Antibody side chains against an Hpt domain-containing protein

The target is an Hpt domain-containing protein from Pseudoxanthomonas.

Target sequence: MKMGREQTPPYPVLAALLGGDGRKMRSILRVFHLSVSKDIEAIEQAAARGQWFVVLRLAHRISIGCRQIGEERMAEELISDVVSAIECARTGAGSFARQFRGARHGLIQVLNLAEAYAAADELDSVA

Starting antibody Fv, with heavy (HC) and light (LC) chains each numbered sequentially: VH: EVQLVQSGAEVKKPGASVKVSCKASGFTINDYKMHWVRQRPGQGLEWIGWIYPEYSTTMFDPKFQGKARITVDASISTAYLELSRLRSDDTAVYYCSRTYFLYWGQGTLVTVSS VL: AVVMTQTPLSLPVTLGQPASISCKSSQSIPSYNGKSLLNWFQQRPGQSPKRLIYLASNRRSGVPDRFSGSGSGTDFTLKISRVEAEDLGVYYCWQLYYITYTFGQGTKLEIK

Modelled complex:
Amino acid sequence: MKMGREQTPPYPVLAALLGGDGRKMRSILRVFHLSVSKDIEAIEQAAARGQWFVVLRLAHRISIGCRQIGEERMAEELISDVVSAIECARTGAGSFARQFRGARHGLIQVLNLAEAYAAADELDSVA
Amino acid sequence: EVQLVQSGAEVKKPGASVKVSCKASGFTINDYKMHWVRQRPGQGLEWIGWIYPEYSTTMFDPKFQGKARITVDASISTAYLELSRLRSDDTAVYYCSRTYFLYWGQGTLVTVSS
Amino acid sequence: AVVMTQTPLSLPVTLGQPASISCKSSQSIPSYNGKSLLNWFQQRPGQSPKRLIYLASNRRSGVPDRFSGSGSGTDFTLKISRVEAEDLGVYYCWQLYYITYTFGQGTKLEIK
């Protein structure tokens, strides 16, 4: 039962917030996964309709979730990337989808890591 | 306790369709990706696809596009795999699994023969 | 498209001896925060697959410490320090590539 000792404890910000409660951490990470997955799709749909204020509002909501689980860099990069993607689309310099691809990939990797830890009982080693 | 219990074996003729069920207990099925994986006789595992029930969104390996359909009826906590236009090389054990493959159903043998 | 290649496909062993299984991906396995998203299944004869190793080196709860995973990039290894009879079966590496899943062809661990 010592497998988590050789690795950095996962999600130390979230663990501090939740007192190291692995069940609550898994629940929060699952909700994060579901919510961010939905918001990524909503961003792409809103961007296809030119609803740039909605795109920014959704990106901000994702960034808040990212910070709550300790993904500070992703949260900052997401906002910067979305602003740049909107500028490209509005000026005709490129499409939103193409410019958003990097941020989308980064978010998917954050989601995939959260899924791996939540499903693996790894969070129990924090407590 | 998390359990995935699948429907019984099926025997089908080429050209037919089959619908395999996977009943979930111990968790809310809408909260998780549900996967289908097949294993043909003497061969390895092949990922078919997943459904994310909250969003009714599916994803498939390209070779199963248009062949497989995955659905969930959350009211009875059951996922389904439907395969159409069956061929003899679709004979396999079909497994359901939950997100990141921690839990597996017992498998359902589908035999396609004339 | 990503291809996962396992070697060997059949690994005859003597009980009590070590075993080593290789998995090579045609493209670098995605990683995040230094964690490679590469995983291993174990499938005993007549049973459903079960998860063994996740994030390249993390054992699932209840997996004996004689199992260890290692590697990064395209090359990964599963080692069993001392093979026991219950370890016989087929081992698969697998990855989540973007939003789809890819499995290796399997390595059958069997008695010499």

Every structure and binding outcome here is predicted by computation, and none comes from an experiment.

Trial 1 makes the swap LC Leu37→Phe in CDR-L1, where the leucine only grazes target Asn112. Predicted binding is much stronger, and the variant becomes the template, the design on which further swaps are made. The phenylalanine rests against target Asn112 and Leu113, so its broader ring probably fills space along the helix that leucine leaves open. Nearby, LC Tyr98 trades a hydrogen bond to target Arg104 for contact with Gln109.

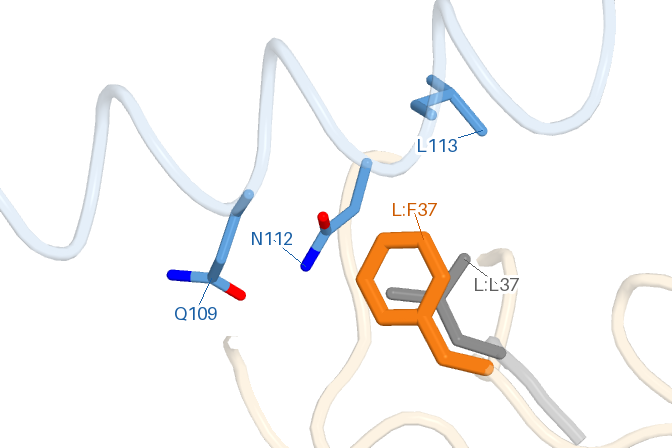
LC Leu37→Phe is shown with the old side chain in gray, the new one in orange, and target Gln109, Asn112 and Leu113 in blue. Throughout, dashed lines are the polar contacts of just the one model drawn; the text goes by what most predictions agree on, which may be fewer bonds.

Trial 2 tries LC Ser61→Arg/Leu96→Glu. The serine, in CDR-L2, makes a backbone hydrogen bond to target Glu122, and the leucine, in CDR-L3, lies against target Asn112. Predicted affinity decreases sharply, and the template stays. No reliable pose emerges. Burying a charge in the leucine's place could be costly, but the arginine may also contribute.

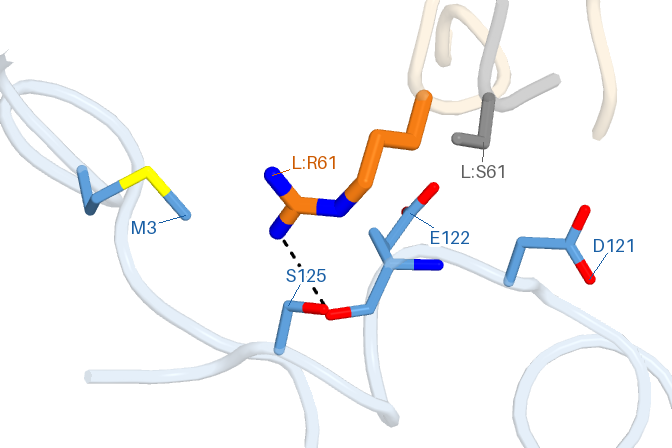
LC Ser61→Arg is shown with target Asp121, Glu122 and Ser125.

In trial 3, LC Lys35→His replaces a CDR-L1 lysine that leans on target Leu113. The swap is predicted to weaken binding greatly and is dropped. Histidine keeps that contact and adds packing and a hydrogen bond with target Tyr117, while LC Tyr54 loses its hold on target Glu122. With other polar contacts gained on the heavy chain, the contacts do not explain so large a decline.

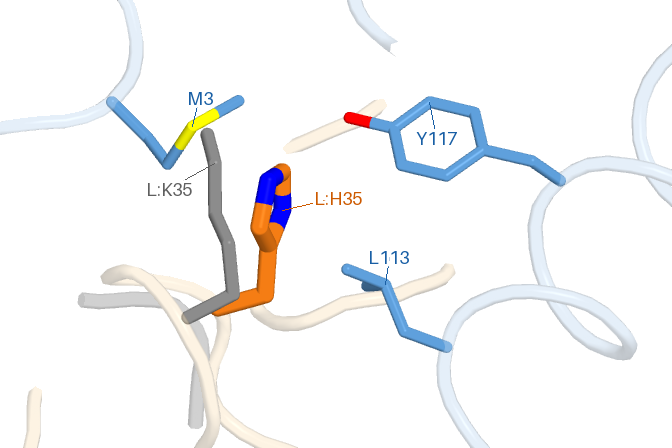
LC Lys35→His appears beside target Leu113 and Tyr117.

Trial 4 combines LC Tyr32→Ser/Leu96→Asn. The CDR-L1 tyrosine hydrogen-bonds to Glu71 in a target loop and covers the helical Gln109, Val110 and Leu113, while the leucine meets target Asn112. Predicted binding is much weaker, and neither swap is kept. The variant cannot be placed with confidence. Serine is probably too short to cover the ring's footprint, though its effect cannot be separated from the asparagine's.

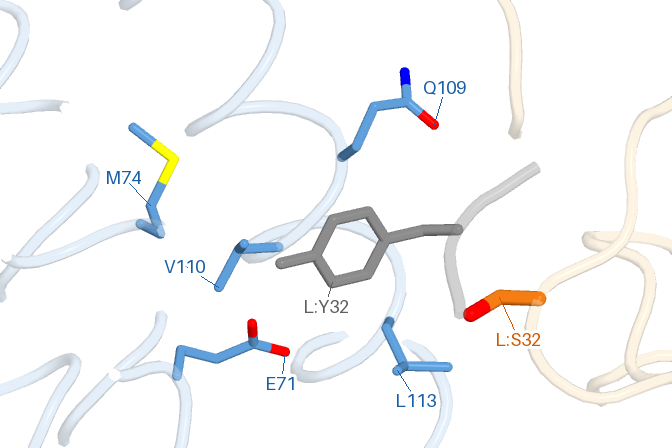
LC Tyr32→Ser is drawn with target Glu71, Gln109, Val110 and Leu113.

Trial 5 makes HC Lys33→Ile/Thr99→Lys. Both original residues engage target Glu115, the CDR-H1 lysine through a salt bridge and the CDR-H3 threonine through packing. Predicted affinity decreases steeply, so the template is unchanged. There is no dependable structure to inspect, but the result suggests that a lysine on a neighboring loop cannot simply take over the salt bridge, or does not fit there.

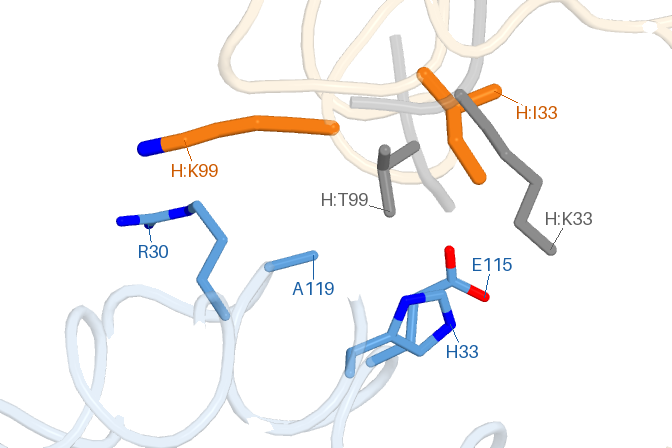
HC Lys33→Ile/Thr99→Lys is laid onto the template's pose near target Arg30, His33, Glu115 and Ala119.

Trial 6 introduces LC Tyr32→Leu/Tyr98→Val. The first tyrosine spans target Glu71, Gln109, Val110 and Leu113. The second, in CDR-L3, lies along target His105, Ile108 and Gln109 and makes a backbone hydrogen bond to Asn112. The pair is predicted to weaken binding greatly and is discarded. The bound arrangement is uncertain, but smaller aliphatic groups probably cannot match the reach and flat surface of one or both rings.

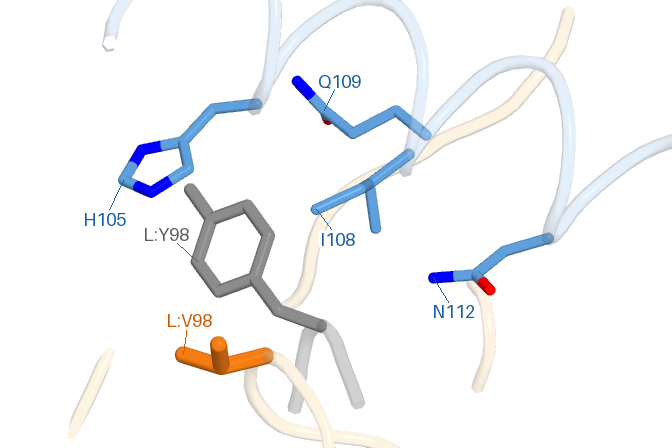
LC Tyr98→Val is overlaid on the template's pose with target His105, Ile108, Gln109 and Asn112.

In trial 7, LC Phe37→Trp changes the ring that sits on target Asn112 and Leu113. Predicted binding is far weaker, and phenylalanine stays. No trustworthy pose results. Since phenylalanine outperforms both leucine and tryptophan, the site seems to have room for a single ring but not a fused pair.

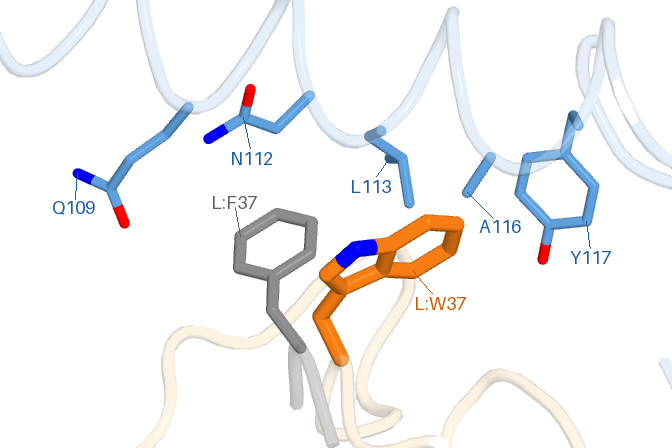
LC Phe37→Trp is laid onto the template's pose beside target Asn112, Leu113, Ala116 and Tyr117.

Trial 8 tries LC Arg60→Phe/Ile99→Tyr. The CDR-L2 arginine makes a backbone hydrogen bond to target Glu122, and the CDR-L3 isoleucine touches target Ile108. Predicted affinity increases, and both swaps enter the template. Phenylalanine settles on target Ala120, and tyrosine retains the Ile108 contact. Target Glu122 leaves LC Tyr54 and forms a salt bridge with HC Arg98. Added nonpolar packing and the new charge pair may both help, but neither swap can be credited alone.

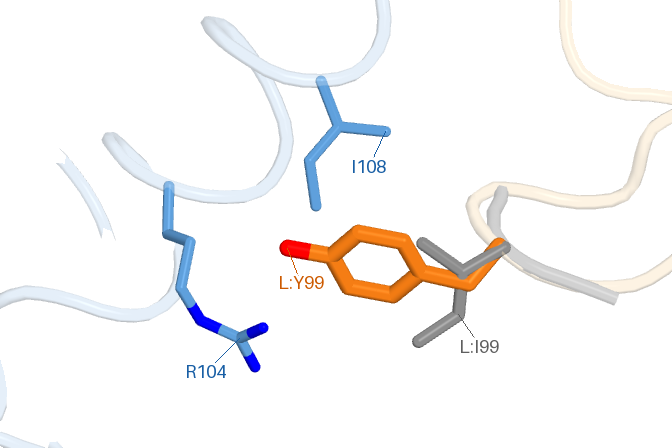
LC Ile99→Tyr is shown with target Arg104 and Ile108.

Trial 9 makes LC Tyr54→Phe at a framework position that rests on target Tyr117 and Ala120. Predicted binding is about the same, and the template keeps its tyrosine. Phenylalanine holds those contacts and also touches target Glu122, which loses its salt bridge to HC Arg98. The hydroxyl therefore appears dispensable in this template.

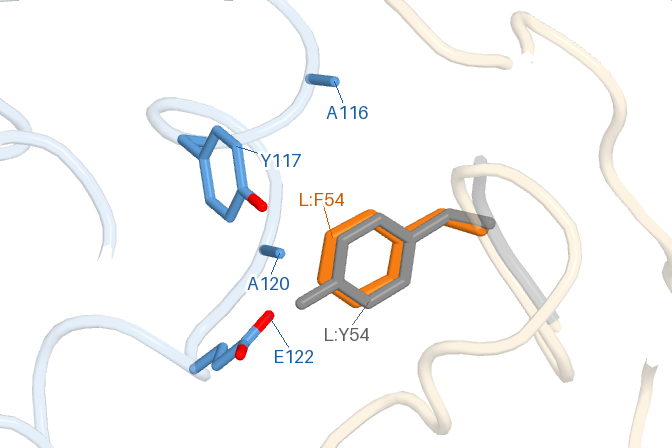
LC Tyr54→Phe appears with target Ala116, Tyr117, Ala120 and Glu122.

Trial 10 applies LC Phe37→Trp to the current template, in which the phenylalanine reaches target Gln109 as well as Asn112 and Leu113. Predicted affinity again decreases sharply, and the swap is rejected. The complex is once more poorly defined, consistent with a size limit that the intervening swaps have not relaxed.

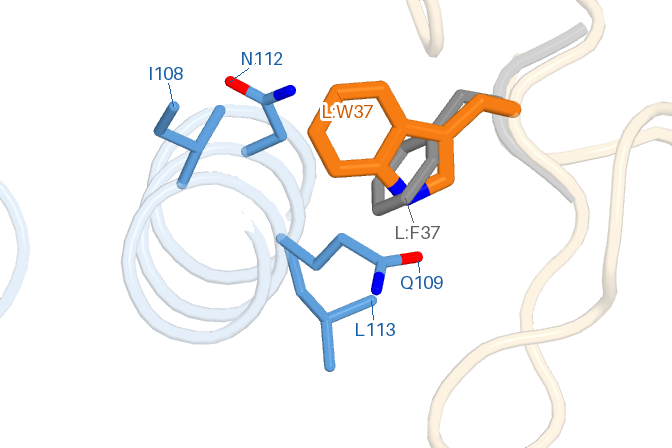
LC Phe37→Trp is overlaid on the template's pose with target Ile108, Gln109, Asn112 and Leu113.

In trial 11, HC Thr57→Phe replaces a CDR-H2 threonine that scarcely reaches target Glu41. The swap is predicted to strengthen binding and joins the template. The ring now lies against Glu41, which also gains a hydrogen bond from LC Tyr99. A glutamate has nonpolar methylene groups beneath its charged tip, and the larger side chain may cover these while leaving the carboxylate free for a polar partner.

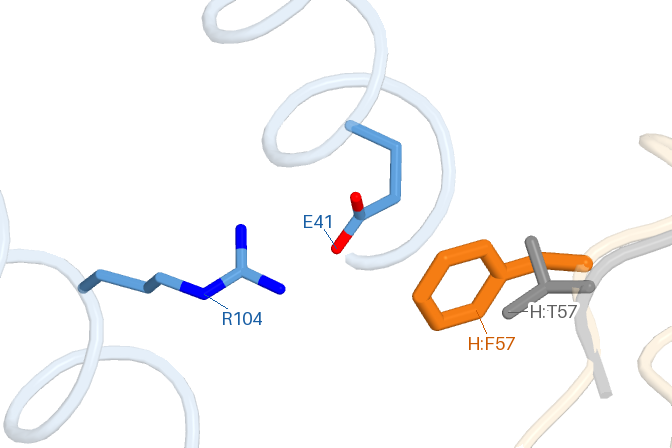
HC Thr57→Phe is drawn with target Glu41 and Arg104.

Trial 12 combines LC Leu55→Gly/Leu96→Asp. The first leucine, in CDR-L2, nestles among target Leu113, Ala116 and Tyr117, and the second touches target Asn112. Predicted binding is much weaker, and the template stands. No convincing pose is found. Glycine presumably leaves a hydrophobic patch uncovered, while aspartate brings a charge to a packed site. Every polar replacement tried at LC Leu96 accompanies a large loss, though always alongside another swap.

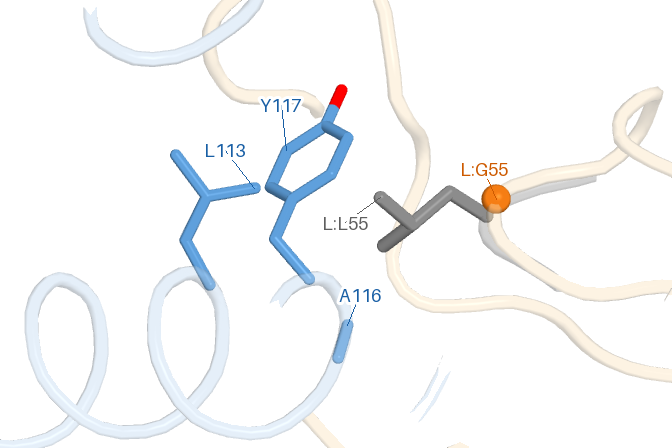
LC Leu55→Gly is laid onto the template's pose near target Leu113, Ala116 and Tyr117.

Trial 13 makes HC Tyr103→Gly/LC Tyr101→Thr. The CDR-H3 tyrosine only brushes target Glu122 and Leu123, and the CDR-L3 tyrosine has similarly faint contact with target Glu115. Predicted affinity decreases, so both tyrosines remain. Neither replacement touches the target consistently, and HC Thr99 shifts from packing against target Glu115 to hydrogen bonding with it. Direct contacts explain little here, and the rings may instead support the binding loops.

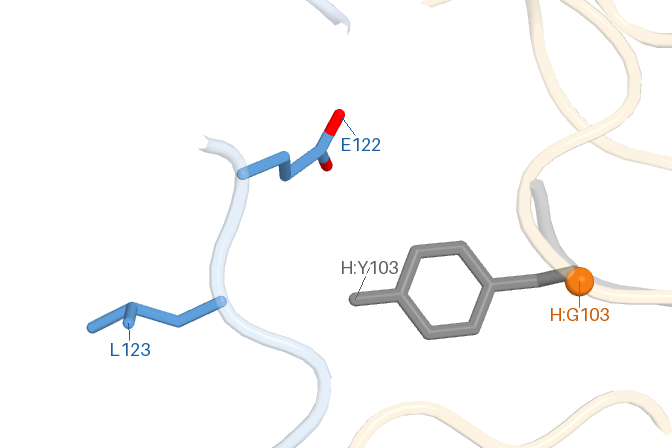
HC Tyr103→Gly is shown with target Glu122 and Leu123.

Trial 14 tries LC Ser61→Lys, where the serine now touches and hydrogen-bonds to target Asp124. Predicted binding is essentially unchanged, and the swap is not adopted. Lysine finds no lasting partner despite the acidic residues nearby. The serine's bond is probably worth little, as is common where water can take over the same role.

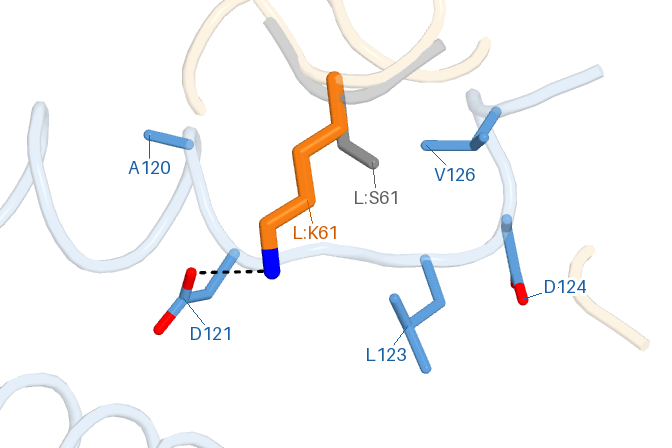
LC Ser61→Lys appears with target Ala120, Asp121, Leu123 and Asp124.

Trial 15 introduces HC Tyr55→Asp/Arg98→His. The CDR-H2 tyrosine stretches over target Leu34, Ser37, Lys38 and Glu41, and the CDR-H3 arginine forms a salt bridge with target Glu122. Together the swaps are predicted to weaken binding, and they are set aside. Aspartate keeps the Leu34 contact and pairs with Lys38, while histidine has no stable target contact. The new salt bridge apparently does not repay the loss of the ring's coverage and the arginine's pairing.

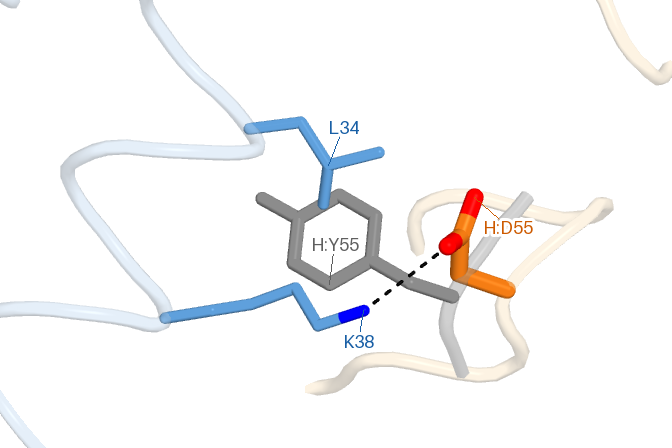
HC Tyr55→Asp is shown with target Leu34 and Lys38, with the template laid onto the new pose.

In trial 16, HC Arg98→Ser/LC Ser61→Asp changes the partners of target Glu122 and Asp124, respectively. Predicted affinity holds roughly level, and the template is retained. The new serine makes no persistent target contact, and the aspartate sits against the like-charged target Asp121. LC Arg51 gains a hydrogen bond to the backbone of target Ala119. The Glu122 salt bridge thus seems expendable or readily offset, which points to the tyrosine swap as the likelier cost in trial 15.

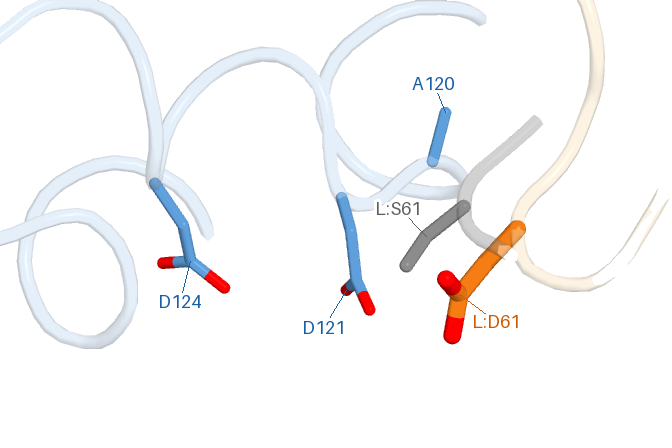
LC Ser61→Asp is drawn with target Ala120, Asp121 and Asp124.

Trial 17 combines HC Tyr55→Asp/LC Tyr54→Val. The HC ring covers target Leu34, Ser37, Lys38 and Glu41, and the LC ring meets target Tyr117 and Ala120. Predicted binding is far weaker, and the template stays. Aspartate again pairs with Lys38, but valine makes no steady contact, and HC Arg98 loses its salt bridge. Because phenylalanine is tolerated at LC position 54, losing the ring there plausibly adds to the cost, although the valine is never tested alone.

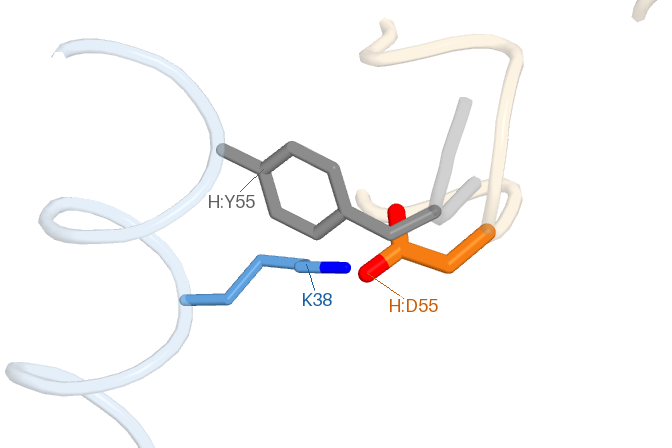
HC Tyr55→Asp appears beside target Lys38, with the template laid onto the new pose.

The best design overall is the template from trial 11, which carries HC Thr57→Phe and LC Leu37→Phe/Arg60→Phe/Ile99→Tyr. Its predicted binding is much stronger than that of the starting antibody, and its interface is modelled with confidence.

Final sequence: VH: EVQLVQSGAEVKKPGASVKVSCKASGFTINDYKMHWVRQRPGQGLEWIGWIYPEYSFTMFDPKFQGKARITVDASISTAYLELSRLRSDDTAVYYCSRTYFLYWGQGTLVTVSS VL: AVVMTQTPLSLPVTLGQPASISCKSSQSIPSYNGKSFLNWFQQRPGQSPKRLIYLASNRFSGVPDRFSGSGSGTDFTLKISRVEAEDLGVYYCWQLYYYTYTFGQGTKLEIK

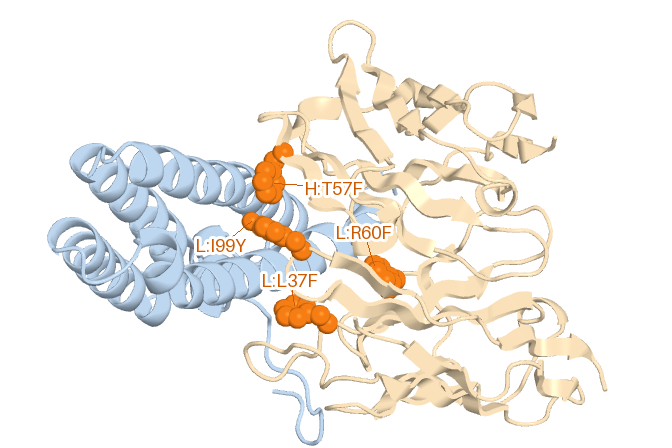
The whole final complex shows the target in pale blue, the binder in pale orange, and side chains that differ from the start as orange spheres.

Against this target, the predictions favor aromatic and aliphatic side chains fitted along the helical surface from His105 to Ala120. The clearest preference is for phenylalanine at LC position 37, over target Gln109, Asn112 and Leu113. Paired swaps also support keeping LC Tyr32 and Tyr98, LC Leu55 and Leu96, and a ring at LC position 54. LC Phe60 and Tyr99 are favored as a pair. On the target helix bearing Leu34 and Glu41, the predictions favor the broad rings of HC Phe57 and, less directly, HC Tyr55.

Charged residues appear to matter selectively. HC Lys33 and Thr99 are best kept together at target Glu115, and LC Lys35 is preferred to histidine, whereas the polar contacts with target Glu122 and Asp124 can be lost with little change in predicted affinity. The predictions disfavor tryptophan at LC position 37 and, on the evidence of paired swaps, polar residues at LC position 96, trading a well-packed ring for a salt bridge, and stripping the rings from HC Tyr103 and LC Tyr101, however little they touch the target.